Side-chain swaps in a minibinder against flagellar FliJ

The target was the flagellar protein FliJ from Eubacteriales: MKKFHFSMEMVLRYQEQRLDALRAEHAAAIARTREQETVVDRLTQSFRSVNEEYRVRKAHGMTVADAMGYDLMLRTQEKEIQAAAKALEELRRVEDQKREAVIAAKRDKATIEKLKEKKLDAYHKQEQKNEEQMIDEFVSAARVVSRMAH

The starting design was a helical minibinder of 79 residues: GRTERIADESSDKLEDLFDRLLASGPTPEIIEELLEELEEAYEEFRAQTADLEGDEELEDVEILFWAFKIFLEALRASQ

Folding the sequences together gives this model.
Amino acid sequence: MKKFHFSMEMVLRYQEQRLDALRAEHAAAIARTREQETVVDRLTQSFRSVNEEYRVRKAHGMTVADAMGYDLMLRTQEKEIQAAAKALEELRRVEDQKREAVIAAKRDKATIEKLKEKKLDAYHKQEQKNEEQMIDEFVSAARVVSRMAH
Amino acid sequence: GRTERIADESSDKLEDLFDRLLASGPTPEIIEELLEELEEAYEEFRAQTADLEGDEELEDVEILFWAFKIFLEALRASQ
């Protein structure tokens, strides 16, 4: 019984270390996702800015060479945005995987904690029962000794 | 009864494995040996309980086997 309690403590310390490591991995994945979101936002705003500049200059007249330059730039930016968005989708998938690992690790730890509490409670109840039986044996013996006195 | 005896025997085996780990330390050789013995003990437990369902005490023993297995696997991985 004493050894079982110590065994459970070591296993629970491992579960806590594992949970901490998984939380750190999830936090890193969140940070990478947020960084990529910023990249996608910056690329999108750059595209919108170039597109608005093109619209304004087109209304005031522009050379064919200038129009071709804007078209190439906007097409290049669209490709960059698509690649960055694809990378963001992958980072979100990884973030979800790390989140699910944290949830599973929390469940594992809780399961073991509940079992430890259940076994500890059963141990204390048995110890209390043994003490009560010991007291009853003493009282019974004292009564026998008292009756023999005459 | 039968379920209490099986649970006690399984718990005694798990304590034996843990005691040997503490005495020898977590060397790769000891960890592999204990994992093999743990698997054998679990298979014996499953064989002894194949005809029993939904017993809470036996489900608790299942959790203990699982907890010790993932603990030993983590020690192995840390080598």
């Amino acid at each position: 019984m004493k050894k079982f309690h110590f065994s459970m403590e070591m296993v629970l310390r491992y579960q806590e270390q594992r949970l901490d490591a998984l939380r750190a991995e999830h936090a890193a994945a969140i940070a990478r996702t947020r960084e990529q979101e910023t990249v996608v936002d910056r690329l999108t705003q750059s595209f919108r800015s170039v597109n608005e500049e093109y619209r304004v200059r087109k209304a005031h007249g522009m050379t064919v060479a200038d129009a071709m330059g804007y078209d190439l730039m906007l097409r290049t930016q669209e490709k960059e945005i698509q690649a960055a968005a694809k990378a963001l989708e992958e980072l979100r998938r990884v973030e979800d995987q790390k989140r699910e690992a944290v949830i599973a690790a929390k469940r594992d730890k809780a399961t073991i904690e509940k079992l430890k509490e259940k076994k500890l409670d059963a141990y204390h109840k048995q110890e209390q029962k043994n003490e009560e039986q010991m007291i009853d044996e003493f009282v019974s013996a004292a009564r026998v000794v008292s009756r023999m006195a005459h | 009864g039968r379920t209490e005896r099986i649970a006690d025997e399984s718990s005694d085996k798990l304590e034996d494995l843990f005691d040997r780990l503490l005495a020898s330390g977590p060397t790769p050789e000891i960890i592999e040996e204990l994992l093999e013995e743990l698997e054998e003990a679990y298979e014996e437990f499953r064989a002894q309980t194949a005809d029993l369902e939904g017993d809470e005490e036996l489900e608790d023993v299942e959790i203990l086997f699982w907890a010790f297995k993932i603990f030993l696997e983590a020690l192995r991985a840390s080598q």

The site on FliJ joined two stretches. One held loop residues H5, S7 and M8 and helical residues M10, V11, Y14, Q15 and R18. The other, also helical, held D108, T111, I112, K114, L115, K118 and K119.

All structures and binding changes were computed, not measured in a laboratory. Each candidate made swaps in the best design so far, initially the starting binder, which could not be placed reliably on FliJ.

1. The first candidate combined L22->F in binder helix 1 with E56->R in helix 3, where neither old residue had assignable contacts. The predicted effect was to leave binding about as it was. F22 found no steady partner, and R56 lay near target K114, a pairing of positive charges unlikely to help.

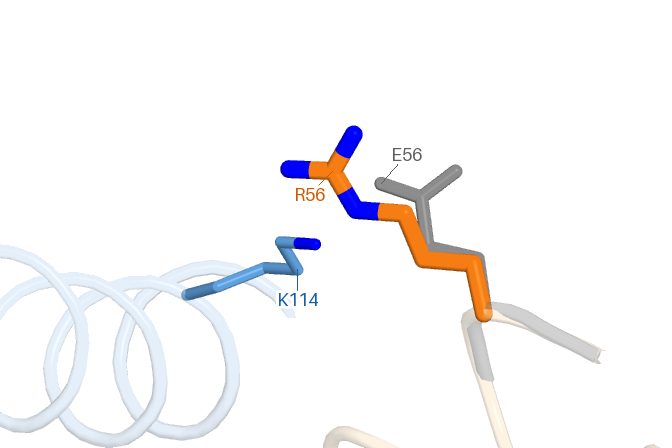
E56->R beside target K114, with the old binder overlaid on the new pose, the old side chain gray, the new one orange and the target blue. The close-ups each come from a single predicted structure, whose polar contacts are dashed; some don't hold up in repeat predictions, and the text doesn't count them.

2. E56->Q/F71->R removed a negative charge and replaced an aromatic ring with a positive group, both in helix 3. For this pair, looser binding was predicted. No reliable pose emerged to explain why.

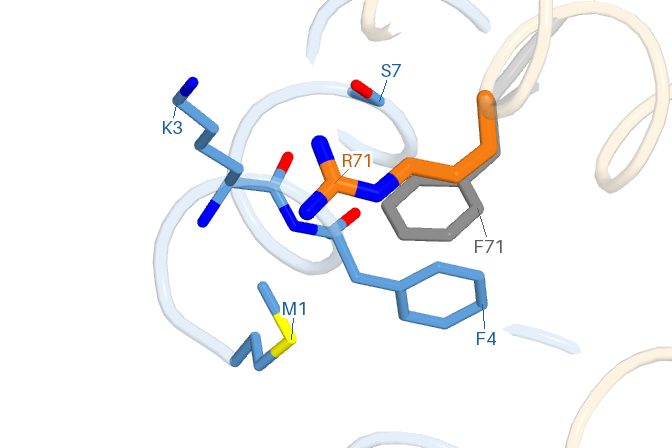
F71->R in overlay, with target M1, K3, F4 and S7.

3. A67->E/A74->R exchanged two small helix 3 alanines for long, charged residues. The swaps were predicted to impair binding. Burying charge can be costly, but the placement was too uncertain to show whether that happened.

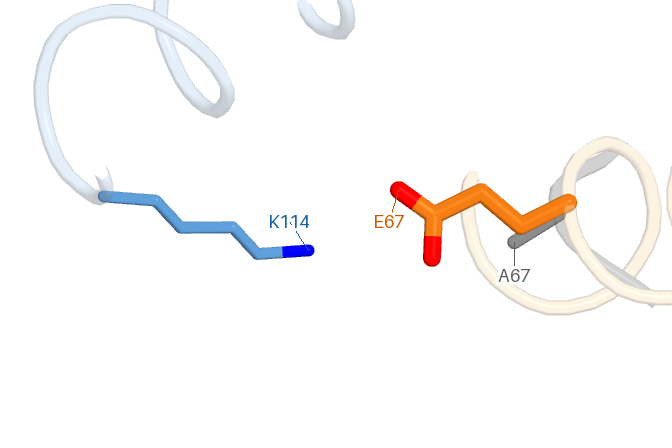
A67->E in overlay, with target K114.

4. E15->Y/A67->F put aromatic rings on helices 1 and 3. This variant lost predicted affinity, with no dependable contacts to account for it.

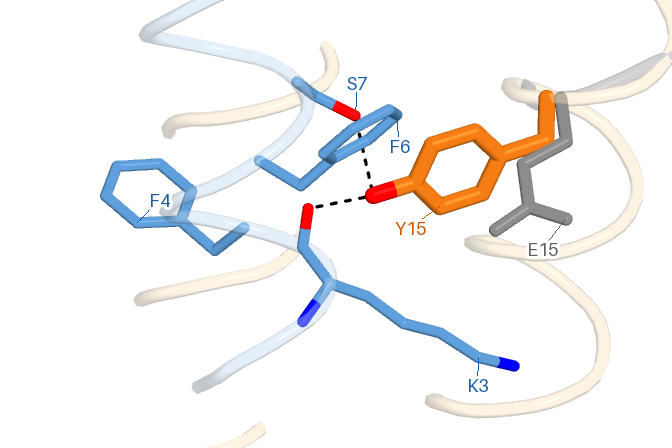
E15->Y in overlay, with target K3, F4, F6 and S7.

5. F18->Q/E56->W made a helix 1 position polar and a helix 3 position aromatic. Once these were introduced, modelled binding became neither clearly tighter nor weaker, and the pose stayed unresolved.

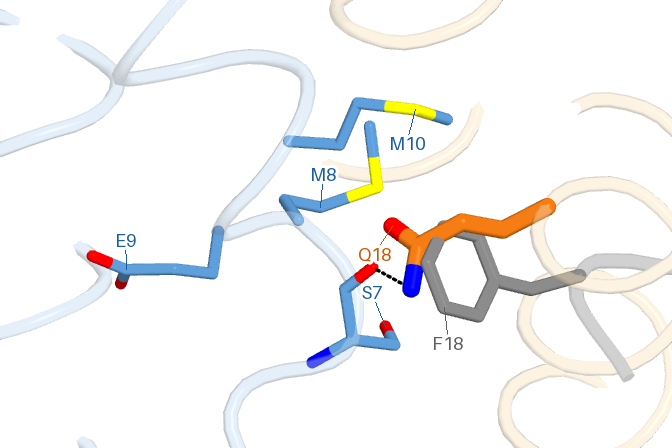
F18->Q with target S7, M8, E9 and M10.

6. E56->W/F71->W placed two bulky tryptophans on helix 3. The result was a predicted loss of affinity. E56->W had also appeared in neutral candidate 5, casting suspicion on W71 without isolating it.

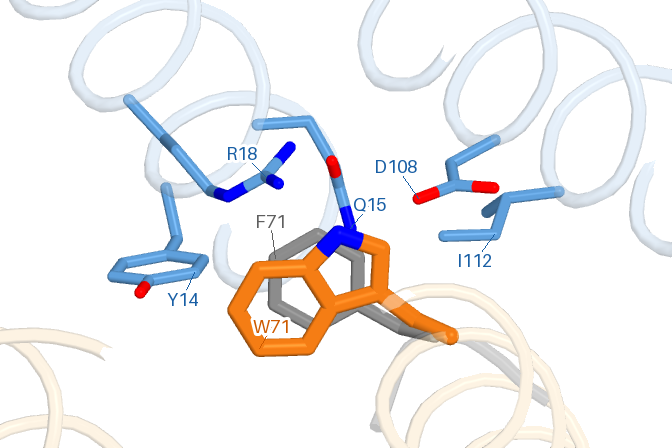
F71->W in overlay, with target Y14, Q15, R18, D108 and I112.

7. E56->D/I70->V shortened two helix 3 side chains while preserving their chemistry. The computed effect was to weaken binding. Both replacements suit helices less well, a possible cause in the absence of trustworthy contacts.

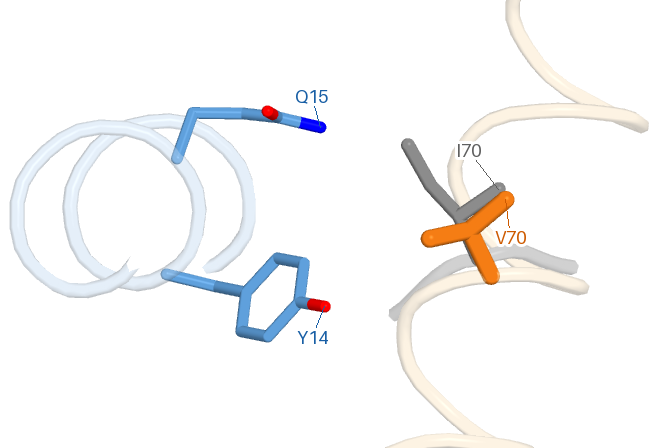
I70->V with target Y14 and Q15.

8. F68->V/F71->R took two rings off helix 3. Here the binder was expected to hold FliJ more loosely. Both candidates with R71 had now fared poorly, though each carried a second swap.

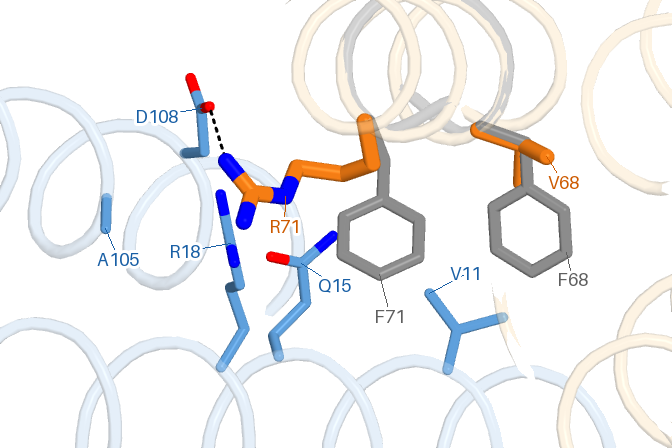
F68->V/F71->R in overlay, with target V11, Q15, R18, A105 and D108.

9. F71->L/A74->M redistributed hydrophobic bulk along helix 3. By prediction, this impaired binding, and the uncertain pose offered no reason.

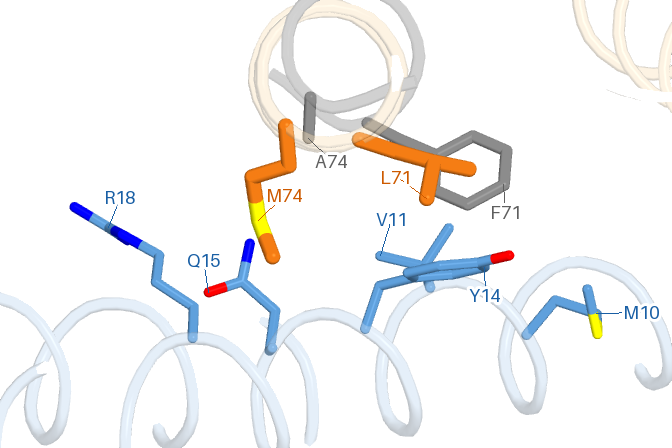
F71->L/A74->M with target M10, V11, Y14, Q15 and R18.

10. D60->N/L64->S neutralized an acid and replaced a leucine with a small polar residue, again on helix 3. The variant lost computed affinity. Less charge or less hydrophobic surface might have been responsible, but no contacts could be assigned.

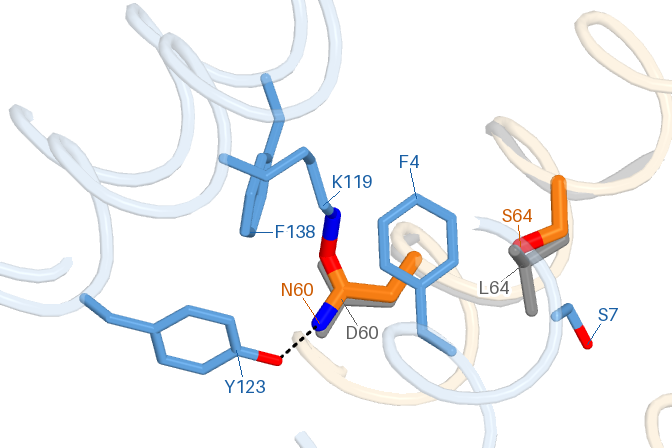
D60->N/L64->S in overlay, with target F4, S7, K119, Y123 and F138.

11. D19->Q/A74->Y removed an acid from helix 1 and added a ring to helix 3. With both in place, predicted binding was about the same and the pose remained unsettled. The starting binder was still the best design so far.

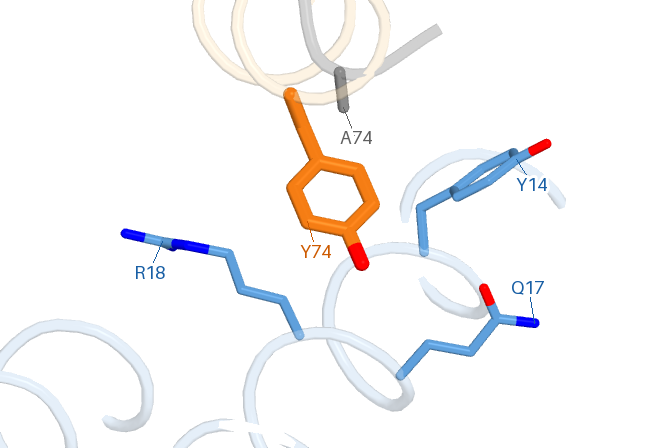
A74->Y with target Y14, Q17 and R18.

12. F18->L/A67->L shrank a hydrophobic residue on helix 1 and enlarged one on helix 3, neither with known partners. The result was a large predicted gain in affinity, making this the best design so far. In a now well-defined pose, L18 rested against target S7 and M8, and L67 against target D108 and I112. The leucines plausibly fitted the binder to both stretches of the site at once, although their contributions could not be separated.

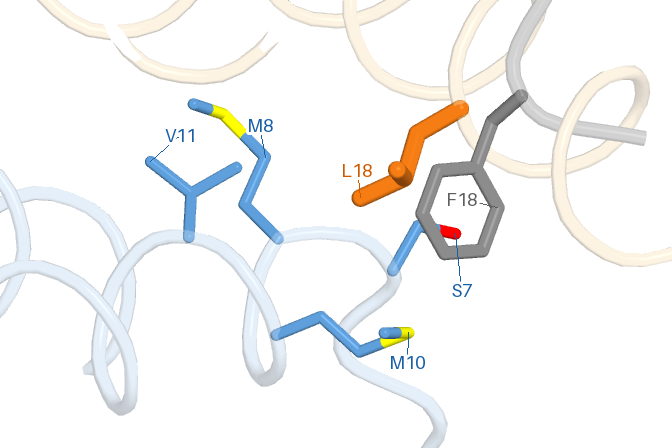
F18->L with target S7, M8, M10 and V11.

13. W66->R/I70->Q changed two helix 3 residues: W66 had grazed target R18 and D108, and I70 had brushed target Y14, Q15 and R18. The predicted effect was to strengthen binding, and both swaps were kept. R66 formed a salt bridge with target D108, while Q70 lay against target Y14 and R18 and hydrogen-bonded to Q15 and R18. Binder D60 lost its packing against target K114. Complementary polar groups probably suited this polar patch better than loosely fitting hydrophobic ones.

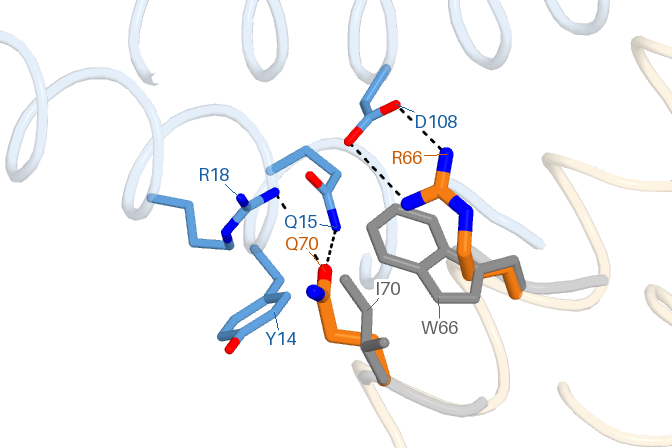
W66->R/I70->Q with target Y14, Q15, R18 and D108.

14. E15->K/L18->F altered helix 1, where E15 had touched target S7 and formed a salt bridge with K119, and L18 had met target S7 and M8. For this candidate, far looser binding was predicted, and it was dropped. The binder could no longer be placed reliably. K15 may have repelled target K119, the restored F18 may have crowded the target's loop, or both.

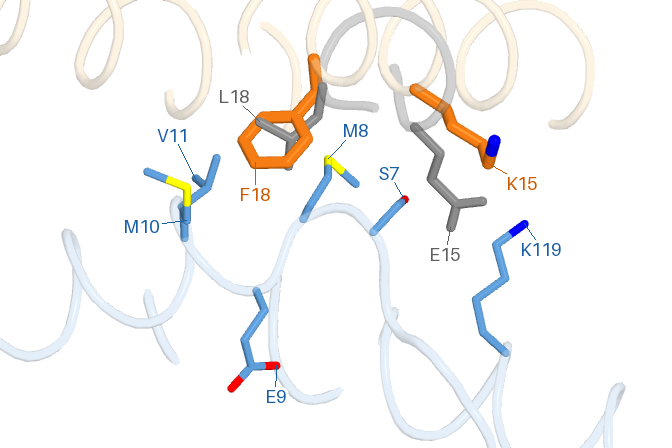
E15->K/L18->F with target S7, M8, E9, M10, V11 and K119.

15. L67->I/F71->G changed the leucine against target D108 and I112 and removed the ring against target M10, V11 and Y14. The pair was predicted to impair binding and was set aside. I67 kept the same partners, but G71 had no steady ones. Binder L64, F68 and A74 lost contact with target I112, V11 and Y14, respectively, while binder E15 gained target M8 and binder I63 gained target R107. The missing ring, and glycine's tendency to loosen helices, were likely causes.

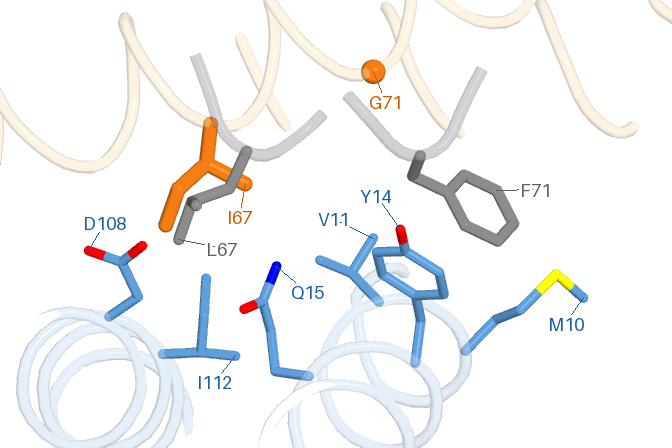
L67->I/F71->G with target M10, V11, Y14, Q15, D108 and I112.

16. I63->T/F71->Y introduced hydroxyl groups on helix 3, where I63 had touched target T111 and F71 had covered target M10, V11 and Y14. This variant gained predicted affinity and became the best design so far. Both positions kept their partners. Binder L64 gained target M8 and binder L67 gained target Q15, while binder D12 lost its salt bridge to target K119 and binder F68 eased away from target V11. A subtle reseating may have helped, but the contacts gave no clear explanation.

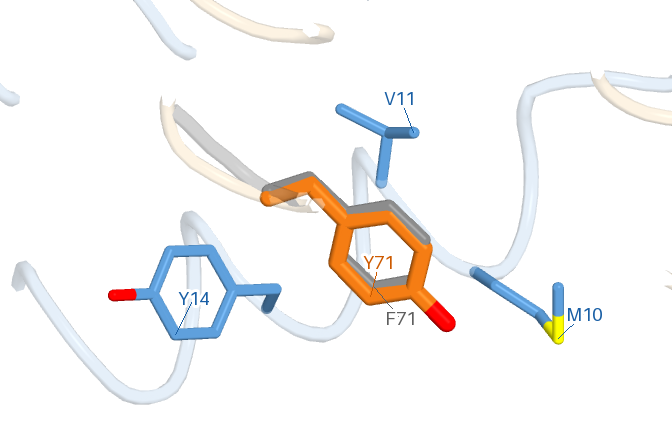
F71->Y with target M10, V11 and Y14.

17. S11->I/F68->V replaced a helix 1 serine that had only skimmed target L115 and K119 and a helix 3 ring in slight contact with target V11. Once these were introduced, modelled binding became tighter, and both were carried forward. I11 packed against target L115, whereas V68 only grazed target M8 and V11. The new hydrophobic contact seemed the likelier cause, though neither swap was tested alone.

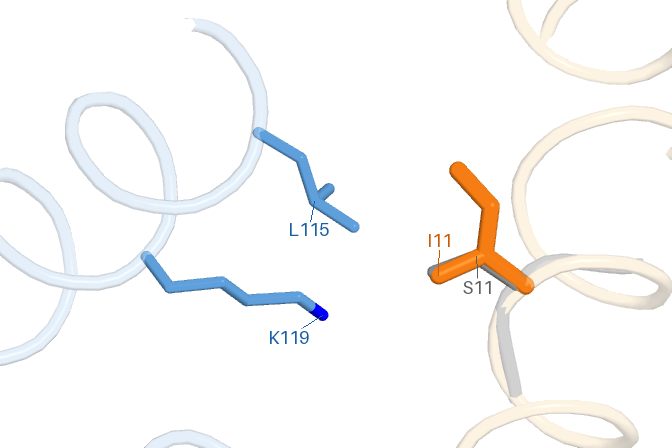
S11->I with target L115 and K119.

18. E15->N/T63->H replaced the glutamate that touched target S7 and paired with K119, and the threonine against target T111. Predicted affinity came out about level, and the swaps were not kept. N15 still met target S7 but made no salt bridge. H63 packed against target R107, D108 and T111, hydrogen-bonding to the last two, and binder L14 reached target M8. However, binder R66 lost its salt bridge to target D108, and binder D60 and L64 lost target T111 and M8, respectively. Gains and losses apparently cancelled.

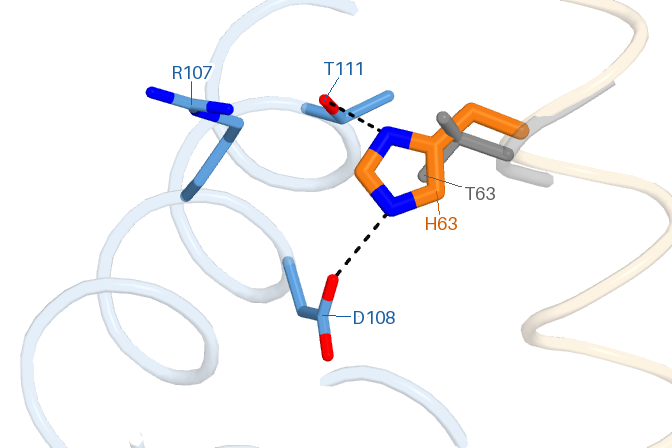
T63->H with target R107, D108 and T111.

The best design overall was candidate 17, carrying S11->I/F18->L/I63->T/W66->R/A67->L/F68->V/I70->Q/F71->Y. It had a confidently modelled interface and was predicted to bind far better than the start.

Its sequence was: GRTERIADESIDKLEDLLDRLLASGPTPEIIEELLEELEEAYEEFRAQTADLEGDEELEDVETLFRLVKQYLEALRASQ

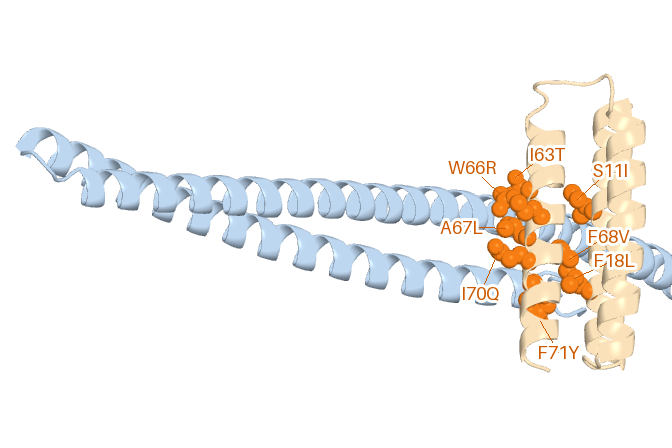
The whole final complex, with FliJ pale blue, the binder pale orange and side chains that differ from the start as orange spheres.

Against FliJ, the predictions favored a hydrophobic core spread over two binder helices. Leucines at 18 and 67, facing target M8 and I112, together brought the largest predicted gain. Around them, the preferred design had an aromatic Y71 against target M10, V11 and Y14, aliphatic I11 and L64 against target L115, and the smaller T63 and A74 against target T111 and Y14.

At the polar edges, the predictions favored matching partners: R66 for target D108, and Q70 for target Q15 and R18. The retained acids completed the interface, with E15 pairing with target K119, E56 and D60 with target K114, and D19 hydrogen-bonding to target H5 and S7. Although all the evidence came from paired swaps, the predictions argued against lysine at 15 combined with phenylalanine at 18, against losing the ring at 71 or enlarging it to tryptophan, and against expecting a gain from hydrogen bonds that come at the cost of salt bridges.